Scientist: What surface does this nanobody cover on its target, the EthD family reductase from Polyangium?

Colleague: Mostly a helical face with both charged and nonpolar side chains, plus hydrophobic residues on neighboring strands. All the structures and outcomes here are computed predictions, untested by experiment.

Scientist: The target sequence is: MYRVTILYPHAEGKRFDLDYYVQKHVPMVRALLGPFGLRSAEVAEGLPRNGAPPPFVVIASMTFDSLEDFQRGMAQHGRQINEDLPSYTDMKPTFQVSRIL

The starting nanobody is: QVQLQESGGGLVQPGGSLRLSCAASGFTFSDYNMSWVRQAPGEGREWVSFITADGSKTYYADSVKGRFTIARDNVKNTLYLLMDSLKSDDTAVYYCAKMADLDDPNFIPYWGQGTQVTVSS

Backbone model:
């Protein structure tokens, strides 16, 4: 199984609308990518440490049986998913694709 | 610079056949999975077919399964879509798509310019 991790790094003055992300964006992604083998989608909010902001305000992950499944879904729906980004953030996410051992 | 140039579209009768080609340059073609996607007027994009970099696996949307065949020639850097038993619902612009690498920031395929396929009596 494979994991696509989306990391939203903390940056001074940047916004992240967590309510929209959890209530609108992620449900949309689940609906669009579910037919393409999406097994799970999880969202984690970063917690402060010693009063300092977390390195990442949000970490989200998706799990697929194969990378081909993810690629096929993104071929059809990737533009719609990415065009929704400004609705919840002005941050630039970092992505990591991993094989689950 | 990635370049994808589709050709072979045209006007055909229902039940007819077309062969689409996509000439690829500006990247190592044999390293990338490839797709055909299509977009009908006023509609969203529809993934049609997918082939792995080495050609070992092929995938088809249910709407085209048994009628369309994807192939690639890694020596000539060319992607093909053989379309048989065409229906009016197949009318669309067809795009060759270089699937995103694991390093690509948004996982959006790179698209070509497209070639028009029109199925009409």
């Amino acid at each position: 199984m494979y994991r696509v991790t989306i990391l939203y790094p903390h940056a001074e003055g940047k916004r992240f609308d967590l309510d929209y992300y959890v209530q609108k964006h992620v449900p949309m992604v689940r609906a669009l990518l579910g037919p393409f083998g999406l097994r799970s989608a999880e969202v984690a909010e970063g917690l402060p440490r010693n009063g300092a902001p977390p390195p990442f305000v949000v970490i989200a992950s998706m799990t697929f049986d194969s990378l081909e499944d993810f690629q096929r879904g993104m071929a059809q729906h990737g533009r719609q998913i990415n065009e929704d980004l400004p609705s919840y953030t002005d941050m630039k996410p970092t992505f990591q694709v991993s094989r689950i051992l | 610079q990635v370049q994808l140039q589709e050709s072979g579209g045209g006007l055909v009768q229902p039940g007819g056949s077309l062969r689409l080609s996509c000439a690829a340059s500006g990247f190592t073609f044999s390293d990338y999975n490839m797709s055909w996607v299509r977009q009908a007027p006023g509609e969203g994009r529809e993934w049609v077919s997918f082939i792995t970099a080495d050609g070992s696996k092929t995938y088809y949307a249910d709407s085209v399964k048994g009628r369309f065949t994807i192939a690639r020639d890694n020596v000539k850097n060319t992607l093909y879509l053989l379309m048989d038993s065409l229906k009016s619902d197949d009318t669309a612009v067809y795009y060759c798509a270089k699937m995103a690498d694991l390093d690509d920031p948004n996982f959006i395929p790179y698209w070509g310019q497209g070639t028009q396929v029109t199925v009409s009596s």

Numbering runs sequentially along each chain, without an antibody scheme. What touches what?

Colleague: The binder's CDR2 lies against target E68, Q71 and R72, while N33 in CDR1 hydrogen-bonds to Q71. CDR3 spreads from the helical face to target F95 and V97. Framework residues W47 and W111 also touch the target.

Scientist: Is Y59R with F107L and P109G something I'd regret ordering?

Colleague: Probably; predicted binding gets worse, so the start remains the parent sequence, the one we build on. There, Y59 in CDR2 rests on target E68 and R72. In CDR3, F107 meets the target's hydrophobic patch around F70 and F95, and P109 touches target A75. The variant has no reliable placement, so contacts can't identify the cause.

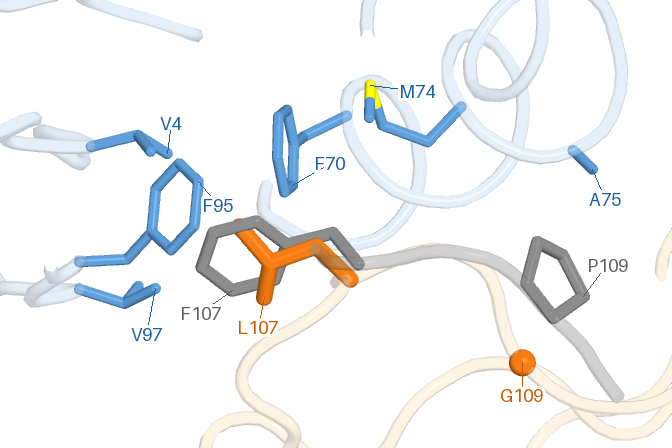
Binder mutations F107L and P109G, with old side chains gray, new ones orange, and target residues including F70, A75 and F95 blue. Only one of the repeated predictions is pictured each time, with dashes for its possible hydrogen bonds; the description keeps to bonds found in a majority of the models.

Scientist: Tag the M99E, N106L variant as better, worse or tie.

Colleague: Worse, by a large predicted margin. In the parent's CDR3, M99 lies against target Q71 and A75, and N106 makes a backbone hydrogen bond with target N82. Burying glutamate's charge in place of methionine could be costly, but there is no dependable pose to check.

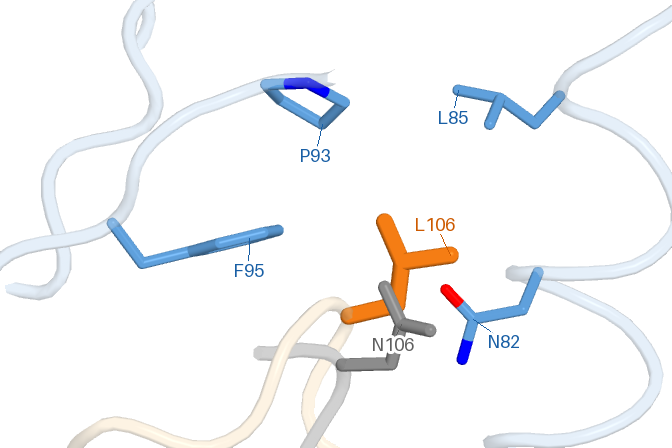
Binder mutation N106L with target N82, L85, P93 and F95.

Scientist: Would K57R, L102W and I108L make the binder better?

Colleague: Probably, yes; it is predicted to improve and becomes the parent sequence. In CDR2, K57 has no lasting contact, whereas arginine forms a salt bridge with target E68, which also gains a hydrogen bond from binder Y59. In CDR3, the larger W102 keeps target V97 and reaches L67, while L108 covers target G78 and N82 as isoleucine does. Both charge pairing and wider packing may help.

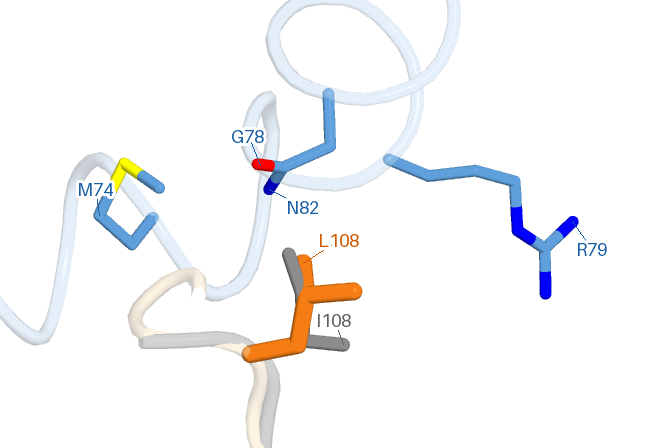
Binder mutation I108L with target M74, G78, R79 and N82.

Scientist: Assess whether T52A, D104N and F107P damage binding.

Colleague: They don't; modelled binding is about level, and the parent stays. Binder position 52 only grazes target E68 either way, and 104 has no steady partner. Proline at 107 keeps target F70 and F95 but gives up V4, M74 and V97. New packing elsewhere, including binder P109 against target M74, may compensate.

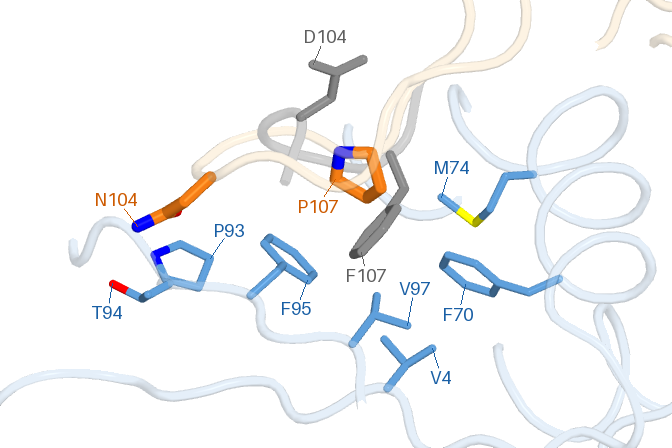
Binder mutations F107P and D104N with target residues including F70, M74, F95 and V97.

Scientist: Would it bind better or worse after L108P and P109L?

Colleague: Much worse, by prediction. The parent's L108 sits on target G78 and N82, and its P109 on target A75. The variant can't be placed with confidence. Proline restricts the backbone, so moving it may distort this stretch of CDR3.

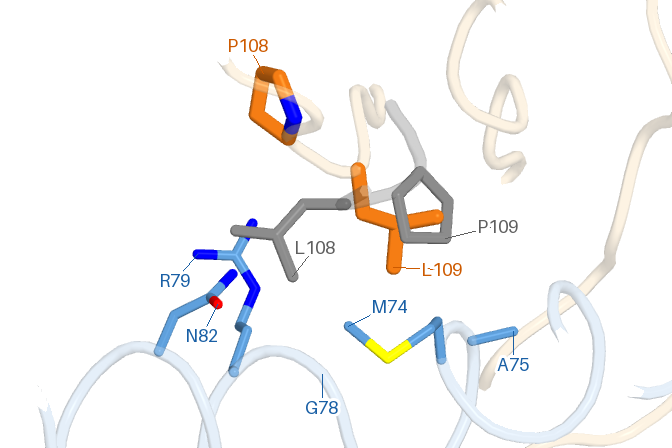
Binder mutations L108P and P109L with target M74, A75, G78, R79 and N82.

Scientist: Is the R57K, M99E variant worse at binding than the parent sequence?

Colleague: Yes, it is predicted to be far worse. It removes the arginine paired with target E68 and the methionine lying on target Q71 and A75, and no trustworthy pose emerges. M99E again accompanies a large drop, though again with another mutation.

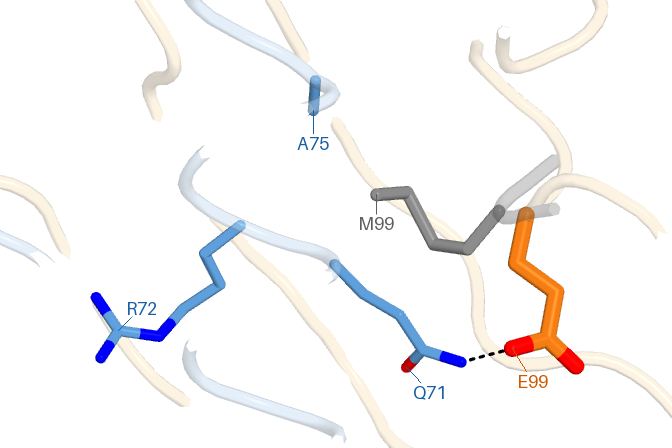
Binder mutation M99E with target Q71, R72 and A75.

Scientist: Would I regret ordering R57K with D103G?

Colleague: Not really; expected binding is about the same, and the parent stays. Target E68 loses its salt bridge to binder position 57 and its hydrogen bond from Y59. Position 103 in CDR3 has no stable contact either way, but binder N106 and P109 gain packing on target F95 and M74 respectively, possibly offsetting the loss.

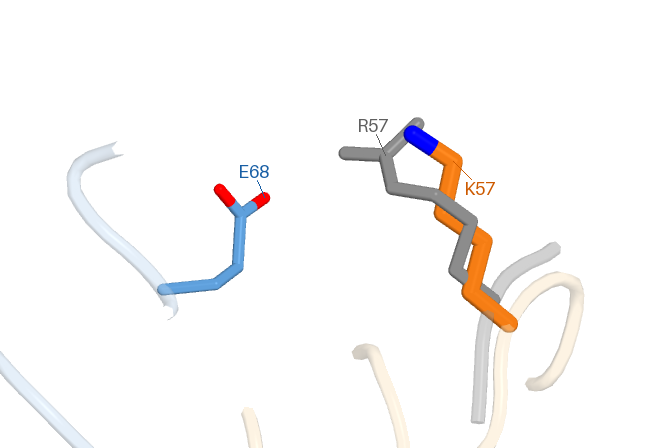
Binder mutation R57K with target E68.

Scientist: Better, worse or tie for Y59R with P105V?

Colleague: A predicted tie, so neither is kept. Y59 hydrogen-bonds to target E68 and lies against E68 and R72. Arginine instead pairs with target D69 but approaches the positive R72, so attraction and repulsion may cancel. In CDR3, valine loses P105's faint touch on target F95.

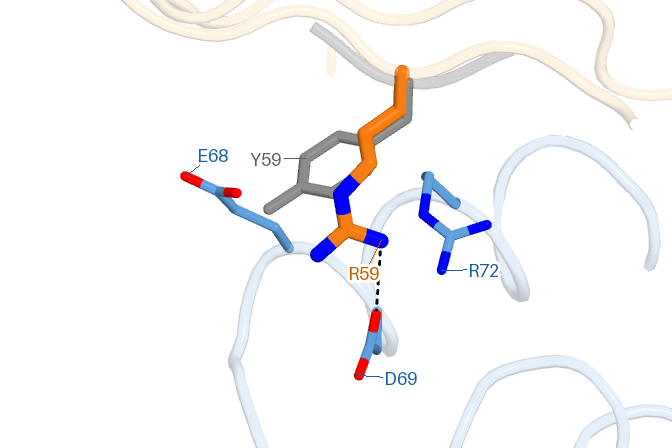
Binder mutation Y59R with target E68, D69 and R72.

Scientist: Would N33T and M99S make the binder better?

Colleague: Probably not; the prediction is far worse. Both parent residues engage target Q71, N33 by a hydrogen bond and M99 by packing. The shorter replacements may not reach it, though the variant's pose is too uncertain to tell.

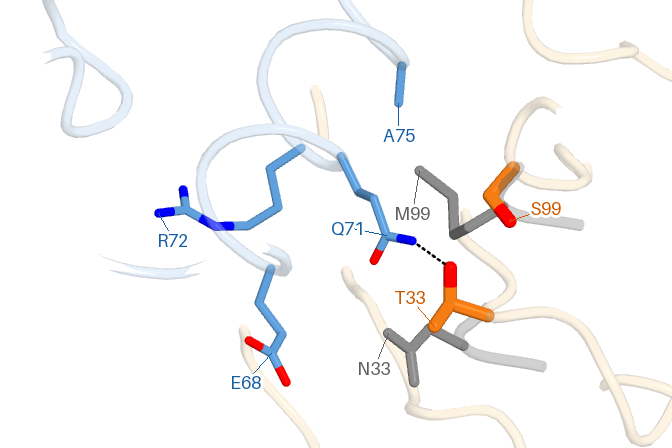
Binder mutations M99S and N33T with target E68, Q71, R72 and A75.

Scientist: Assess whether D103G and D104E damage binding.

Colleague: They don't; computed binding improves, and both enter the parent sequence. Neither CDR3 position holds a steady target contact before or after, although binder P109 gains packing on target M74. Glycine might let the loop settle differently, but the contacts don't really explain the gain.

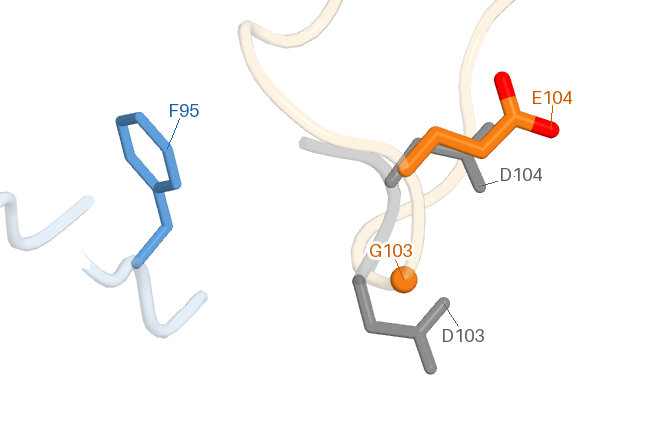
Binder mutations D103G and D104E with target F95.

Scientist: Would binding be better or worse after S56R, W102L and L108G?

Colleague: Far worse, the prediction says. S56 in CDR2 has no regular partner, but W102 covers target L67 and V97, and L108 covers target G78 and N82. Shrinking both removes nonpolar surface, and glycine loosens the backbone. Without a reliable pose, those are only plausible causes.

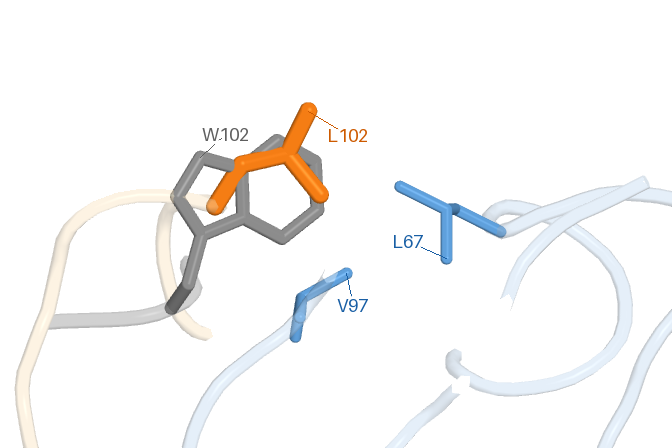
Binder mutation W102L with target L67 and V97.

Scientist: Is the R57K, W102L variant worse than the parent sequence?

Colleague: Yes, its predicted binding is worse. Target E68 again loses the salt bridge and the hydrogen bond from binder Y59. Leucine still touches target L67 and V97, though it offers less surface than tryptophan. Since R57K ties when paired with D103G, the smaller residue at 102 may share responsibility.

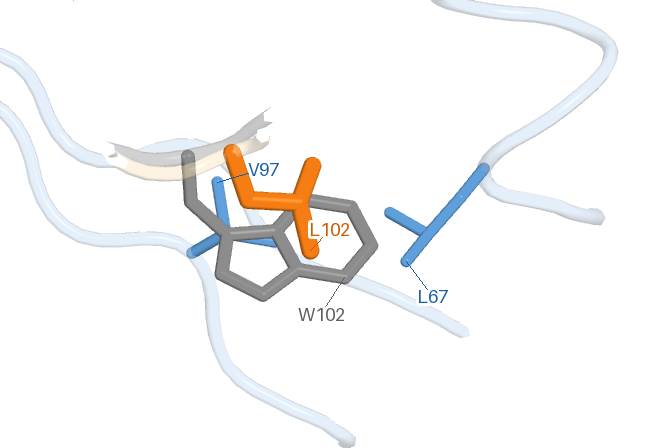
Binder mutation W102L beside target L67 and V97.

Scientist: Is F107L alone something I'd regret ordering?

Colleague: No, it improves predicted binding and joins the parent sequence. Leucine keeps target F70, F95 and V97 while releasing V4 and M74. Binder W111 gains a hydrogen bond to the backbone of target A75 and packs against R79, while binder N106 lets go of target N82. The smaller side chain may let the interface reseat. It also suggests that the earlier loss with Y59R and P109G comes from those mutations or the different parent.

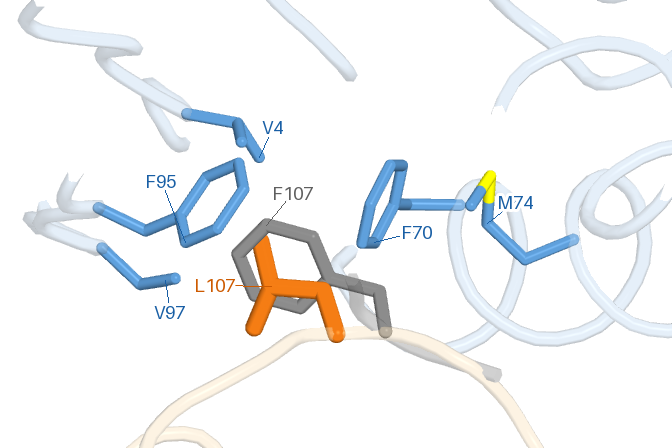
Binder mutation F107L with target V4, F70, M74, F95 and V97.

Scientist: Tag R57K, M99L and W102L together: better, worse or tie.

Colleague: Worse, with a large computed drop. Lysine loses the bridge to target E68, L102 still meets target L67 and V97, and L99 keeps target Q71 but loses A75. The drop is steeper than for R57K and W102L on the previous parent, hinting that branched leucine replaces flexible methionine poorly.

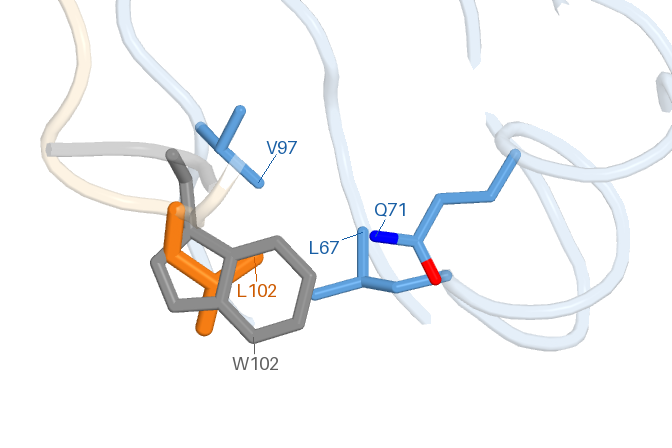
Binder mutation W102L with target L67, Q71 and V97.

Scientist: Would T58I and N106F make the binder better?

Colleague: Probably, yes; predicted binding improves, and both carry forward. In this parent N106 only brushes target F95, whereas phenylalanine lies against target N82, L85, P93 and F95, a mostly nonpolar patch suited to a ring. Position 58 in CDR2 makes no steady contact either way, so N106F is the likelier contributor, though it isn't isolated.

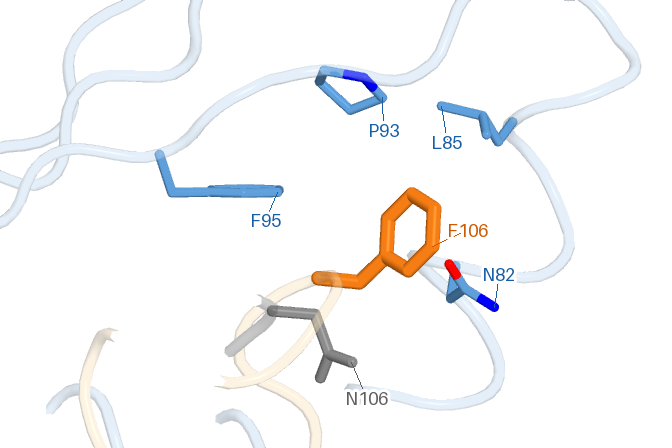
Binder mutation N106F with target N82, L85, P93 and F95.

Scientist: Assess whether Y59D damages binding.

Colleague: It does; modelled binding suffers, so tyrosine stays. Aspartate forms a salt bridge with target R72 but gives up the hydrogen bond and packing with target E68. Binder R57 also gains a bridge to target D69. Apparently these exposed charge pairs don't repay the loss, and an acid near E68 may be unfavorable.

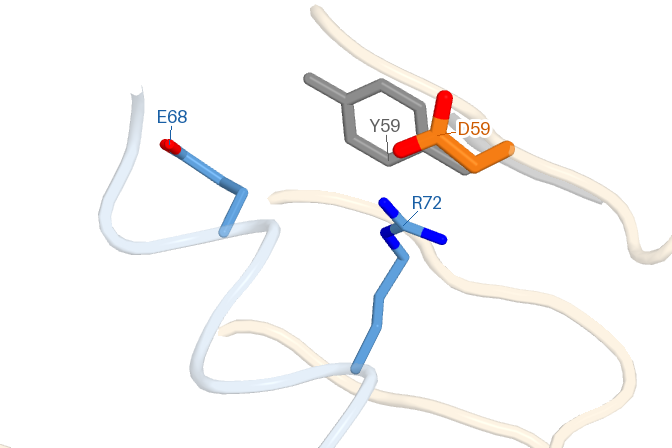
Binder mutation Y59D with target E68 and R72.

Scientist: Would it bind better or worse after N33T and P109Y?

Colleague: Much worse, as predicted. The parent's N33 hydrogen-bonds to target Q71, and its P109 rests on target M74. Threonine may miss that bond and tyrosine may crowd the helix, but no convincing pose is available to separate them.

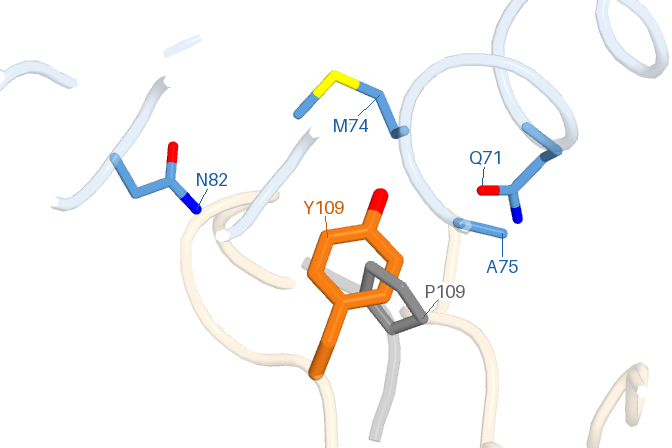
Binder mutation P109Y with target Q71, M74, A75 and N82.

Scientist: Which design comes out best overall?

Colleague: The one carrying K57R, T58I, L102W, D103G, D104E, N106F, F107L and I108L. It is predicted to bind far better than the start, with a confidently modelled interface.

Its sequence is: QVQLQESGGGLVQPGGSLRLSCAASGFTFSDYNMSWVRQAPGEGREWVSFITADGSRIYYADSVKGRFTIARDNVKNTLYLLMDSLKSDDTAVYYCAKMADWGEPFLLPYWGQGTQVTVSS

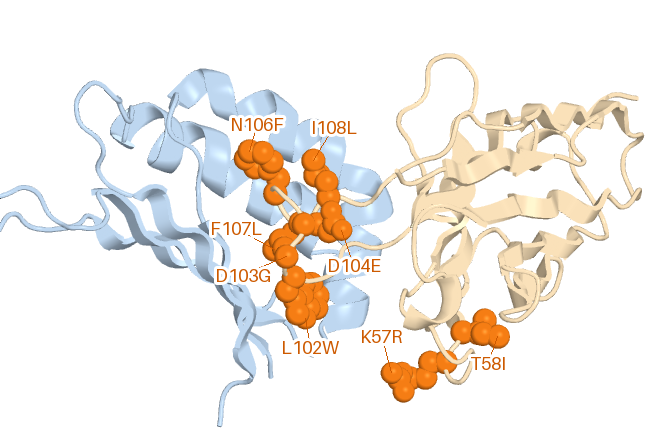
The whole final complex, with the target pale blue, the binder pale orange and side chains that differ from the start as orange spheres.

Scientist: So what does this target want from a binder?

Colleague: The predictions favor a hydrophobic CDR3 face: tryptophan at 102 over target L67 and V97, phenylalanine at 106 against target L85, P93 and F95, and leucine at 108 on target G78 and N82. Bigger isn't always better, since leucine beats phenylalanine at 107, against target F70 and F95. In CDR2, they favor arginine at 57 and tyrosine at 59 around target E68.

They also favor keeping binder N33 and M99 around target Q71, and proline at 109. Every variant changing those fares worse, although none changes them alone. The things to avoid, by prediction, are aspartate at 59 and, less certainly, a charged or shorter residue at 99, a return to leucine at 102, and glycine or proline at 108.